Researcher: The target is pullulanase from Bacillales: MEIKEVKVDKIKDPFGILSGQRYEFLLNVEVDEEDELFTPSGLYVRVVYAAAAEGSDSRIVTHEIRERGTDKVLDFELEEEELAEFAAFCSAHVAESDKK

The starting antibody Fv, with chains H: and L: each numbered sequentially, is: VH: QVQLQQSGAELVRAGSSVKMSCKASGYTSKSHRTNWVKQRPGQGLEWIGYIYTSSGSTSYNEKFKGKTTLTVDRSSSTAYMQLRSLTSEDAAVYFCARRHRLYLPVSPSQLHSWGQGTTLTVSS VL: DIQMTQTTSSLSASLGDRVTISCRASQDISHYFNWYQQKPDGTVKLLIYYASSLYSGVPSRFSGSGSGTDYSLTISNLEHEDIATYFCQQSYRLPVTFGGGTKLEIK

Backbone model:
Amino acid sequence: MEIKEVKVDKIKDPFGILSGQRYEFLLNVEVDEEDELFTPSGLYVRVVYAAAAEGSDSRIVTHEIRERGTDKVLDFELEEEELAEFAAFCSAHVAESDKK
Amino acid sequence: QVQLQQSGAELVRAGSSVKMSCKASGYTSKSHRTNWVKQRPGQGLEWIGYIYTSSGSTSYNEKFKGKTTLTVDRSSSTAYMQLRSLTSEDAAVYFCARRHRLYLPVSPSQLHSWGQGTTLTVSS
Amino acid sequence: DIQMTQTTSSLSASLGDRVTISCRASQDISHYFNWYQQKPDGTVKLLIYYASSLYSGVPSRFSGSGSGTDYSLTISNLEHEDIATYFCQQSYRLPVTFGGGTKLEIK
Repeated sequence: MEIKEVKVDKIKDPFGILSGQRYEFLLNVEVDEEDELFTPSGLYVRVVYAAAAEGSDSRIVTHEIRERGTDKVLDFELEEEELAEFAAFCSAHVAESDKK
Repeated sequence: QVQLQQSGAELVRAGSSVKMSCKASGYTSKSHRTNWVKQRPGQGLEWIGYIYTSSGSTSYNEKFKGKTTLTVDRSSSTAYMQLRSLTSEDAAVYFCARRHRLYLPVSPSQLHSWGQGTTLTVSS
Repeated sequence: DIQMTQTTSSLSASLGDRVTISCRASQDISHYFNWYQQKPDGTVKLLIYYASSLYSGVPSRFSGSGSGTDYSLTISNLEHEDIATYFCQQSYRLPVTFGGGTKLEIK
């Protein structure tokens, strides 16, 4: 998967099970070369973001750190502050997906 | 909670050295840049440099080479800054600050988290 | 080194006002530009990155704009908690450099 900066898609809920709209974000991210997470082909983060709905706040439902090229899910978690930053980013960019 | 806890205020004689600390807690990774920033009273902020916590690799603002030495204790996630040959120009508040380990490409040197600062007073 | 200039060192405004703080870089920095808030107790927080993107937890009354060498921070509907000094910072090239700060007071 080639990602310039961000890719956003709405997640379909044909059975109406989910509260509110869900979005899949693929976020281009970087890490210092000295970091144990460093991957020569690069990284991206997949985020499932749930937009605010009646009775619930917007939030990140799941996240994965992935290797570019292979799409392999790496066995690392986002830190609390990284999650908060990415949630704010997703919130700001929800309108981009709504144009589709 | 993620926190950067800095050591307490220092009063040190001109010509001496001082070593102050910045301890990270609440982080799951030890792979972070710890930046140091100087603020003199009534003045702006000056970036001193950073140290990479996991490897001890450093990058210094040329202005502060020769004045400062950055080190780490990897086992305790504590970064240190030593200032040598103190003068009145070194009296300031010194902050440590960290960038996230994973960052968006548009934010390569932003400082996400800041310590509370360490006040250094230099006596004649 | 890239010089960052905030020509206004202090600014006084009323609750509910809209204020704009300006910052100029000595060369084009292509939106690699951030704003920080330092409260009177010394606490520093990131407000805006990449010229216009709000950081997590920052109220929407803060906004950033600009390009090239000229950037600004706008605070709408001023509140008591907005009493602070605001610093700009370029993240285009090392060494990272900051503006001199603009102190905001509410009369």

Modeller: Every structure and binding outcome here is a computer prediction rather than a measurement.

Researcher: The first trial is L:S53A, in CDR-L2. What happens?

Modeller: L:Ser53 has no steady contact with the target. The modelled interface improves, and this variant becomes the parent, the design that later trials build on. Alanine makes no steady contact either, so nothing local explains the gain. Elsewhere, H:Arg101 trades a salt bridge with target Glu82 for bridges with target Asp35 and Glu36.

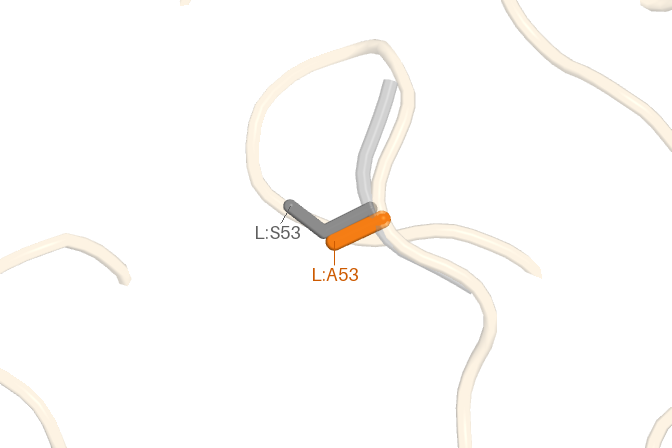
L:S53A, with the old side chain gray and the new one orange; target residues, blue in close-ups, are too distant to appear here. Each close-up shows one of several predicted models, with close polar atoms joined by dashes; a bond that most other predictions lack is treated as absent in the text.

Researcher: What about H:Y103K, L:H31I and L:S52K together?

Modeller: H:Tyr103, in CDR-H3, pairs its backbone with target Glu30 and lies against Glu30 and Val31 (unprefixed residues are always the target's). Neither light-chain residue has a steady contact. The modelled interface deteriorates, so the parent stays. In a shifted pose, both new light-chain residues reach the helix around Ala92, but H:Lys103 only grazes the target. Losing the backbone pairing may outweigh the additions.

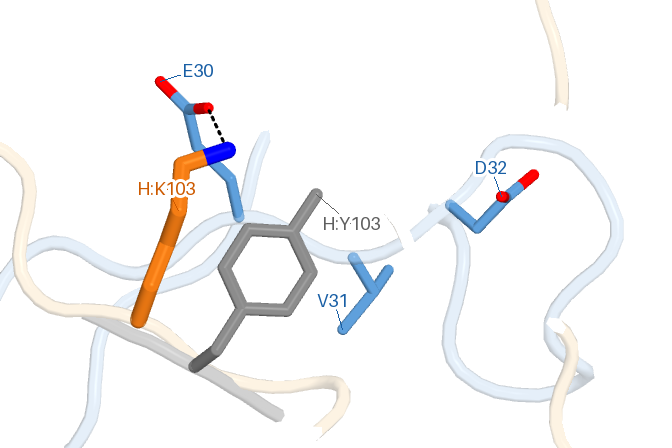
H:Y103K beside target Glu30, Val31 and Asp32.

Researcher: And H:L102F with L:S52K and L:Y92R?

Modeller: H:Leu102 sits among Val29, Val31, Ile65 and Leu78, its backbone hydrogen-bonded to Glu82, while the other two lack steady contacts. The modelled interface improves, and all three carry forward. H:Phe102 keeps the bond and contacts Val31, Leu37, Ile65, Leu78 and Glu82; the light-chain pair remains unengaged. The larger ring plausibly fills this hydrophobic pocket better, though its effect is not isolated.

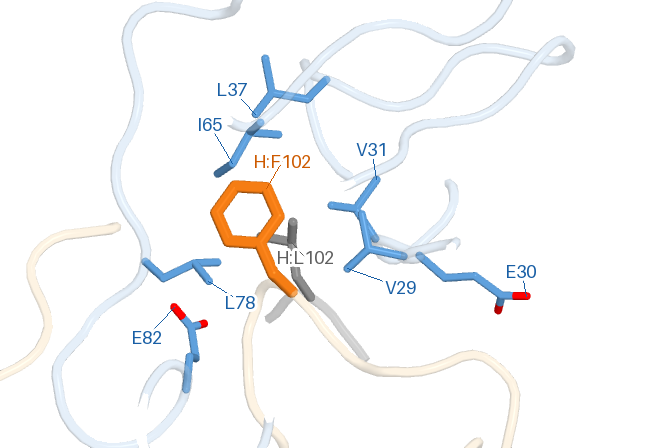
H:L102F among target Val29, Val31, Leu37, Ile65, Leu78 and Glu82.

Researcher: What does H:L104I do, further along CDR-H3?

Modeller: H:Leu104 rests against Glu85, Phe86 and Phe89 on a target helix. The modelled interface deteriorates, and leucine stays. Isoleucine touches both phenylalanines but not Glu85. It is similarly hydrophobic, so branching nearer the backbone probably makes it a poorer fit.

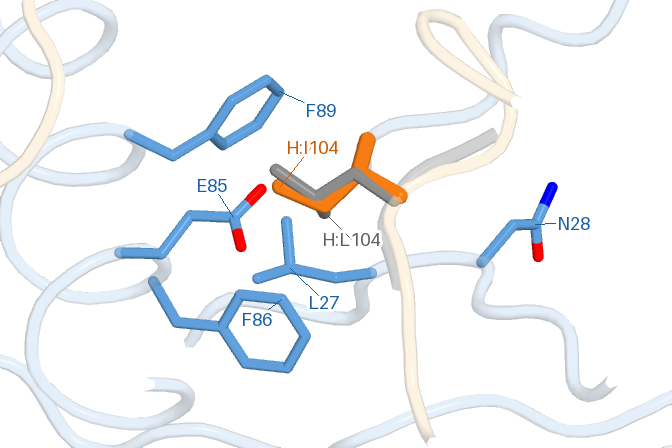
H:L104I near target Leu27, Glu85, Phe86 and Phe89.

Researcher: How do H:R33A, H:S57D and H:Y103F fare?

Modeller: H:Arg33 in CDR-H1 forms salt bridges with Asp32 and Glu34, H:Ser57 in CDR-H2 brushes Glu34, and H:Tyr103 holds Glu30 and Val31. The modelled interface deteriorates sharply, and none is kept. No reliable pose emerges, so the new contacts are unknown. Removing a positive charge while adding a negative one beside an acidic loop is a likely cause.

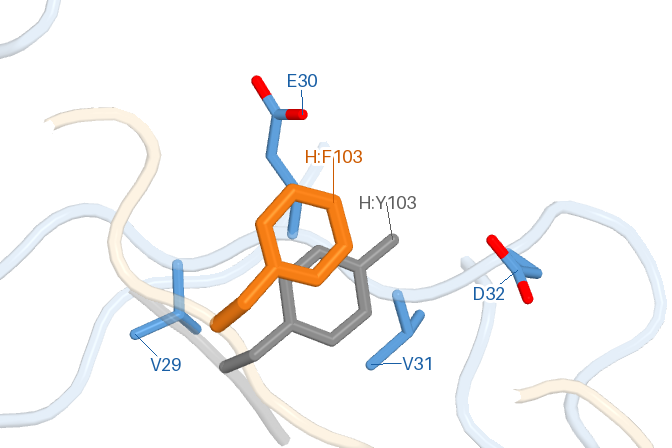
H:Y103F with target Val29, Glu30, Val31 and Asp32.

Researcher: Next, H:T28K with H:P105V?

Modeller: H:Thr28 in CDR-H1 touches Glu79, and H:Pro105 in CDR-H3 touches Asn28 and Glu30. The modelled interface improves, giving a new parent. H:Lys28 makes a salt bridge with Glu77 and hydrogen bonds with Leu78 and Glu79. H:Val105 pairs backbone to backbone with Asn28, on a target strand, probably using the amide hydrogen that proline lacks. Either substitution, or both, could be responsible.

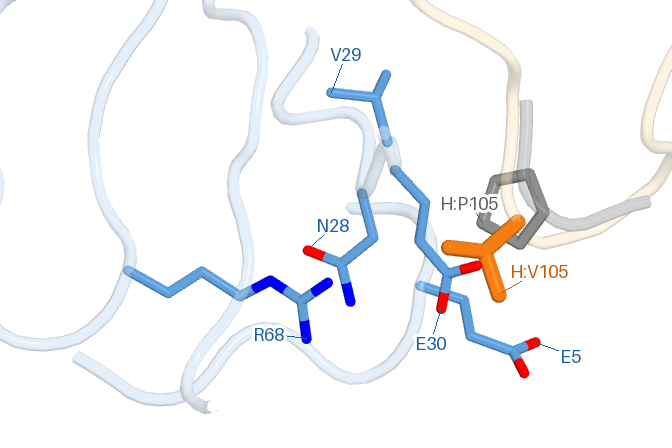
H:P105V with target Glu5, Asn28, Val29, Glu30 and Arg68.

Researcher: What comes of H:L104I, H:V106A and L:H31I?

Modeller: H:Leu104 now contacts Leu27, Phe86 and Phe89, H:Val106 contacts Glu5 and Phe89, and L:His31 in CDR-L1 has no steady partner. The modelled interface holds level, so the parent stands. The pose moves, H:Ile104 exchanges Leu27 for Glu85, and H:Ala106 loses Phe89. Meanwhile L:Ile31 covers Phe89, Ala92, His93 and Glu96, so gains and losses may cancel.

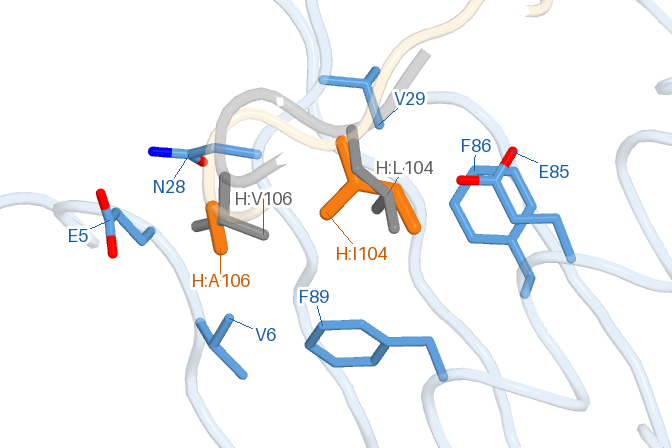
H:L104I and H:V106A near target Glu5, Val6, Glu85, Phe86 and Phe89.

Researcher: And H:S29P, in CDR-H1?

Modeller: The backbone of H:Ser29 hydrogen-bonds to Glu79. The modelled interface deteriorates greatly, and serine stays. Proline merely skims Asp35, and neighbouring H:Lys28 loses its links to Glu77 and Leu78. Proline cannot donate a backbone hydrogen bond and restricts loop shape, which may dislodge this whole stretch.

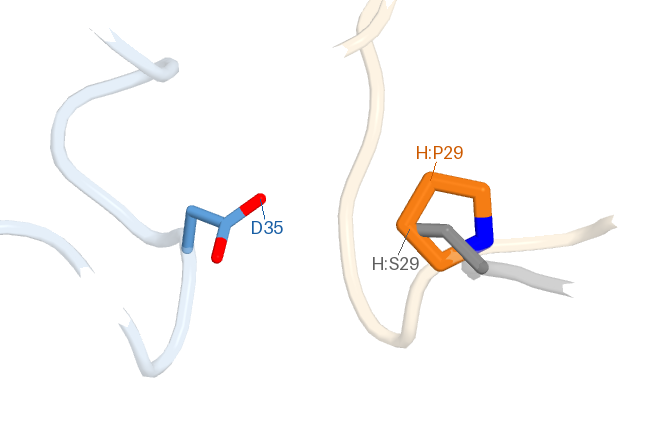
H:S29P near target Asp35, with the parent laid onto the new pose.

Researcher: What about H:G26Y, H:Y52T and H:F102Q?

Modeller: H:Gly26 grazes Glu79, H:Tyr52 lies against Glu34 and hydrogen-bonds to Asp35, and H:Phe102 occupies the hydrophobic pocket. The modelled interface deteriorates severely, and the set is dropped. There is no dependable pose to inspect. Putting polar glutamine in a greasy pocket is probably costly, but the other two substitutions may contribute.

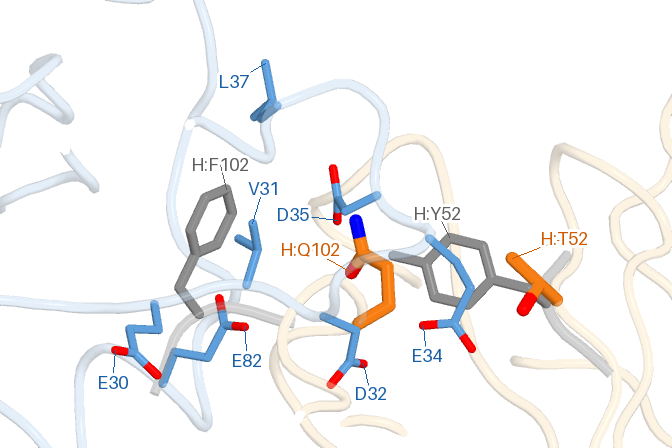
H:F102Q and H:Y52T, laid onto the parent's pose, near target Val31, Glu34, Asp35, Leu37 and Glu82.

Researcher: How does H:S31Y do by itself?

Modeller: H:Ser31, in CDR-H1, just reaches Asp35 and Glu36. The modelled interface deteriorates, leaving the parent in place. Tyrosine presses against both residues, but H:Arg33 and H:Tyr50 lose their bonds to Glu34, and H:Tyr52 its bond to Asp35. The added bulk seems to disrupt a more valuable polar network.

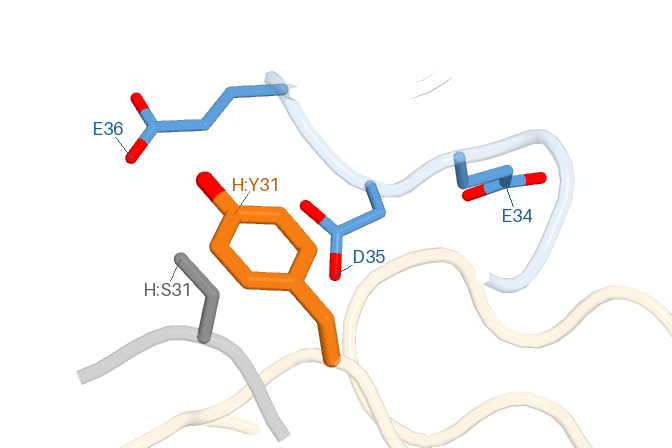
H:S31Y beside target Glu34, Asp35 and Glu36.

Researcher: And H:L104I with L:H31I, leaving H:Val106 alone?

Modeller: H:Leu104 contacts Leu27, Phe86 and Phe89, and L:His31 nothing consistently. The modelled interface is about as good as before, and the parent stays. The pose shifts again, with H:Ile104 on Glu85, Phe86 and Phe89, and L:Ile31 on Ala92 and His93. Since H:L104I alone is unfavorable in an earlier parent, L:H31I may be compensating.

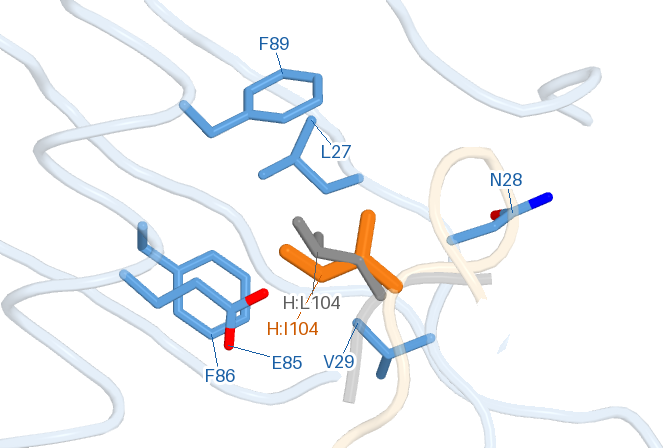
H:L104I with target Leu27, Val29, Glu85, Phe86 and Phe89.

Researcher: What does H:H100P do in CDR-H3?

Modeller: H:His100 touches Glu82 and hydrogen-bonds to Glu85. The modelled interface neither improves nor deteriorates appreciably, so proline is not adopted. It rests on Glu81 and Glu82, while H:His112 picks up contact with Glu85. The original hydrogen bond appears dispensable.

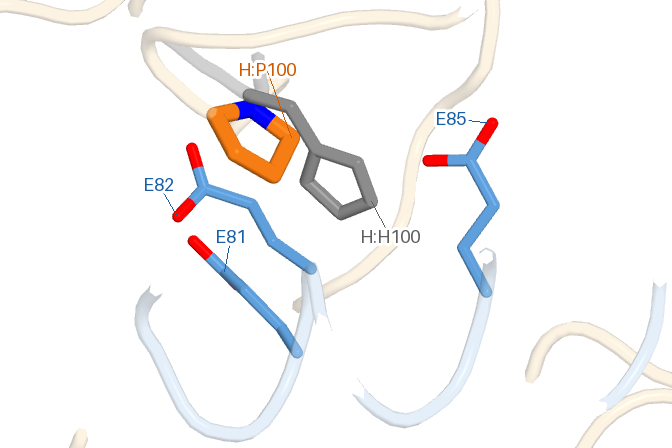
H:H100P beside target Glu81, Glu82 and Glu85.

Researcher: Next, H:Y52W, H:H100T and L:H31I?

Modeller: H:Tyr52 engages Glu34 and Asp35, H:His100 engages Glu82 and Glu85, and L:His31 has no steady partner. The modelled interface improves, and this becomes the parent. In a shifted pose, H:Trp52 lies on Val31 and Asp32, H:Thr100 on Glu81 and Glu82, and L:Ile31 on Phe89, Ala92, His93 and Glu96. H:Ser55 gains hydrogen bonds to Asp32, although H:Lys28 loses its salt bridge. The pose moves in every trial containing L:H31I, so the heavy-chain substitutions may suit an arrangement it encourages, but none can be credited alone.

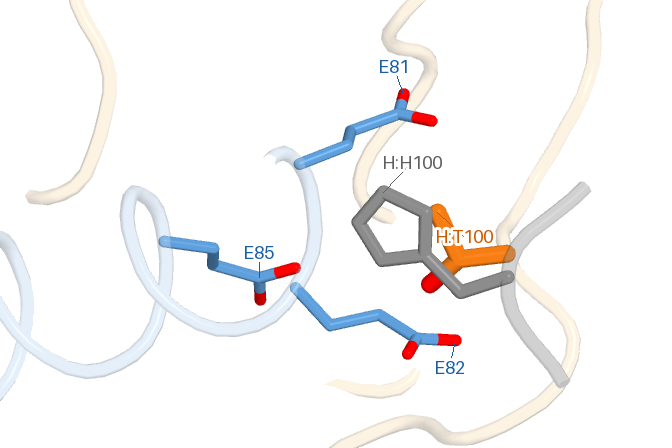
H:H100T beside target Glu81, Glu82 and Glu85.

Researcher: How about H:S31I, L:Y49F and L:Y50F?

Modeller: H:Ser31 brushes Asp32 and Asp35. Framework L:Tyr49 and CDR-L2 L:Tyr50 lie along the helix, each hydrogen-bonded to Glu85. The modelled interface comes out about even, and nothing is kept. H:Ile31 scarcely reaches Asp35, and both phenylalanines stay on the helix without those bonds. The rings may matter more than the hydroxyls, though new heavy-chain bonds to Glu79 could mask a cost.

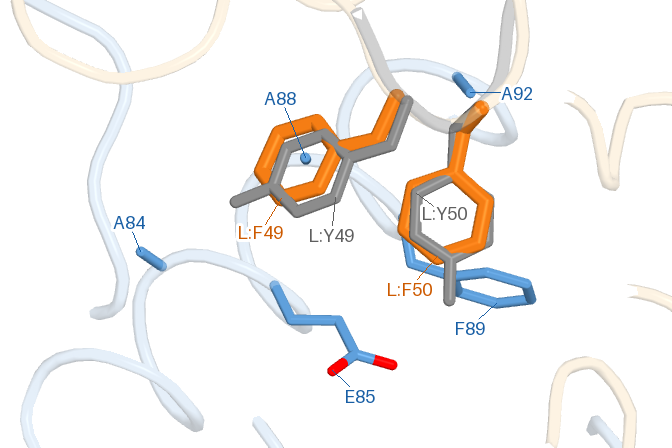
L:Y49F and L:Y50F along target Ala84, Glu85, Ala88, Phe89 and Ala92.

Researcher: What follows from H:S57K, H:Y103L and H:H112F?

Modeller: All three original residues make hydrogen bonds: H:Ser57 to Glu33, H:Tyr103 to Glu30, and H:His112 to Glu81 and Glu85. Overall the modelled interface holds steady, and the parent remains. H:Lys57 forms a salt bridge with Glu33, H:Leu103 preserves the backbone pairing, and H:Phe112 touches both its glutamates without bonding. The new charge pair perhaps offsets the lost side-chain hydrogen bonds.

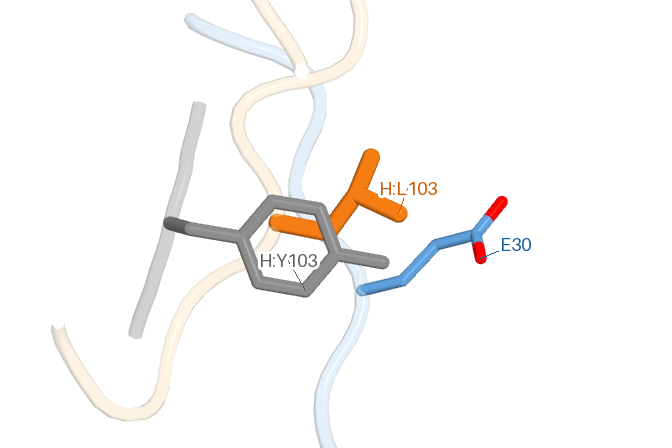
H:Y103L against target Glu30.

Researcher: And H:Y103F with L:Y50M and L:Y55R?

Modeller: H:Tyr103 bonds to Glu30, L:Tyr50 covers Glu85, Ala88 and Phe89, and L:Tyr55 grazes Glu81. The modelled interface deteriorates markedly, so all are discarded. H:Phe103 retains the backbone pairing and L:Arg55 gains a salt bridge with Glu81, but L:Met50 has no steady contact, and CDR-H2 loses contacts with Val31 and Asp32. Since phenylalanine at L:50 maintains the packing, losing the ring is a plausible cause, though not an isolated one.

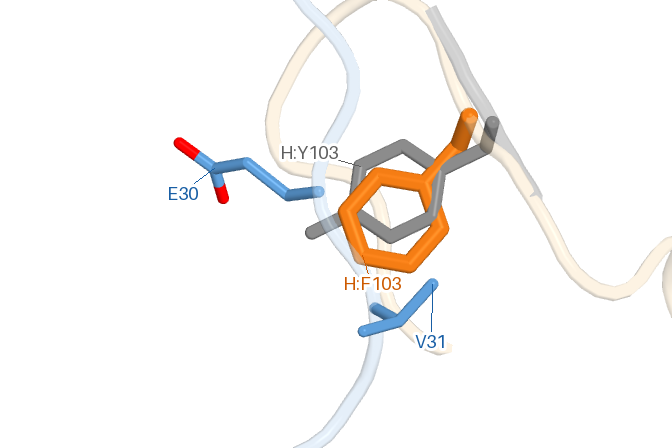
H:Y103F against target Glu30 and Val31.

Researcher: What about L:Y49F with L:R92I?

Modeller: L:Tyr49 hydrogen-bonds to the backbone of Glu85 and touches Ala88, while L:Arg92 in CDR-L3 now forms a salt bridge with Glu5. The modelled interface deteriorates, and the parent stays. L:Phe49 still lies on the helix, without the bond, but L:Ile92 finds no partner. Because L:Y49F is tolerated in another combination, the lost salt bridge is the likelier explanation.

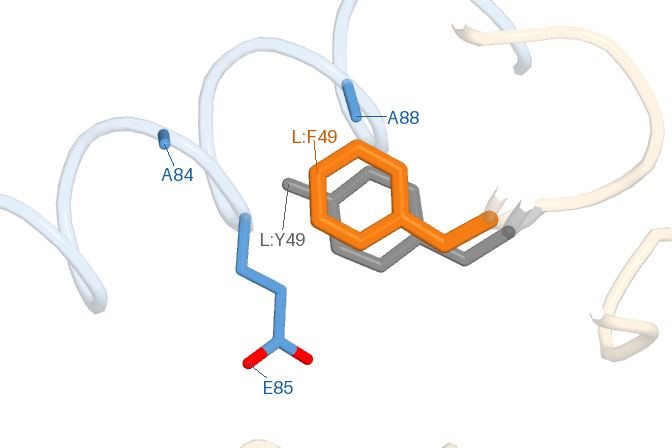
L:Y49F beside target Ala84, Glu85 and Ala88.

Researcher: How does L:I31Y fare?

Modeller: L:Ile31 sits against Phe89, Ala92, His93 and Glu96. The modelled interface deteriorates steeply, and isoleucine is retained. Tyrosine makes no lasting contact, and distant CDR-H2 loses hydrogen bonds to Asp32 and Glu33. Histidine also fails to engage here, suggesting that the patch suits a compact aliphatic side chain better than a polar ring.

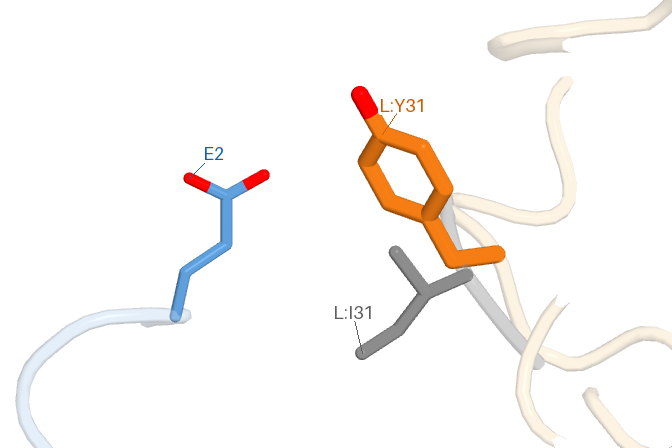
L:I31Y with target Glu2, the parent laid onto the new pose.

Researcher: Which design is best overall?

Modeller: It is the parent formed by H:Y52W, H:H100T and L:H31I, which also carries H:T28K, H:L102F, H:P105V, L:S52K, L:S53A and L:Y92R. Its modelled interface is far better than the starting one and is confidently predicted. Its sequence is: VH: QVQLQQSGAELVRAGSSVKMSCKASGYKSKSHRTNWVKQRPGQGLEWIGYIWTSSGSTSYNEKFKGKTTLTVDRSSSTAYMQLRSLTSEDAAVYFCARRTRFYLVVSPSQLHSWGQGTTLTVSS VL: DIQMTQTTSSLSASLGDRVTISCRASQDISIYFNWYQQKPDGTVKLLIYYAKALYSGVPSRFSGSGSGTDYSLTISNLEHEDIATYFCQQSRRLPVTFGGGTKLEIK

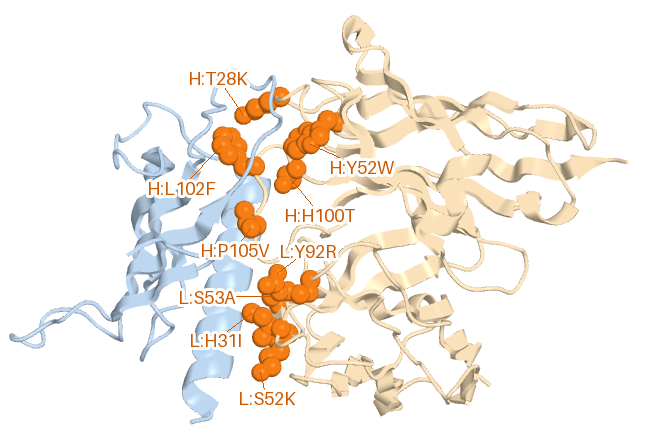
The whole final complex, with the target pale blue, the binder pale orange and side chains that differ from the start as orange spheres.

Researcher: So what does this target want from a binder?

Modeller: The predictions favor a hydrophobic CDR-H3 core: H:Phe102 in the pocket of Val31, Leu37, Ile65, Phe76 and Leu78, and H:Leu104 against Leu27, Phe86 and Phe89. Beside them, H:Tyr103 and H:Val105 pair their backbones with Glu30 and Asn28. Along the helix, the predictions favor aromatic rings at L:49 and L:50 and isoleucine at L:31.

The acidic rim suits positive charges and hydrogen-bond donors. H:Arg98 meets Glu81, H:Arg99 meets Glu85, H:Arg101 meets Asp35 and Glu36, and L:Arg92 meets Glu5, while the CDR-H2 serines near H:Trp52 bond to Asp32 and Glu33.

Single substitutions argue against proline at H:29, isoleucine at H:104, and tyrosine at H:31 or L:31. With less certainty, because the changes come in groups, the predictions also disfavor a polar residue at H:102, lysine at H:103, losing the ring at L:50, and making the binder less positive where it faces the acidic loops.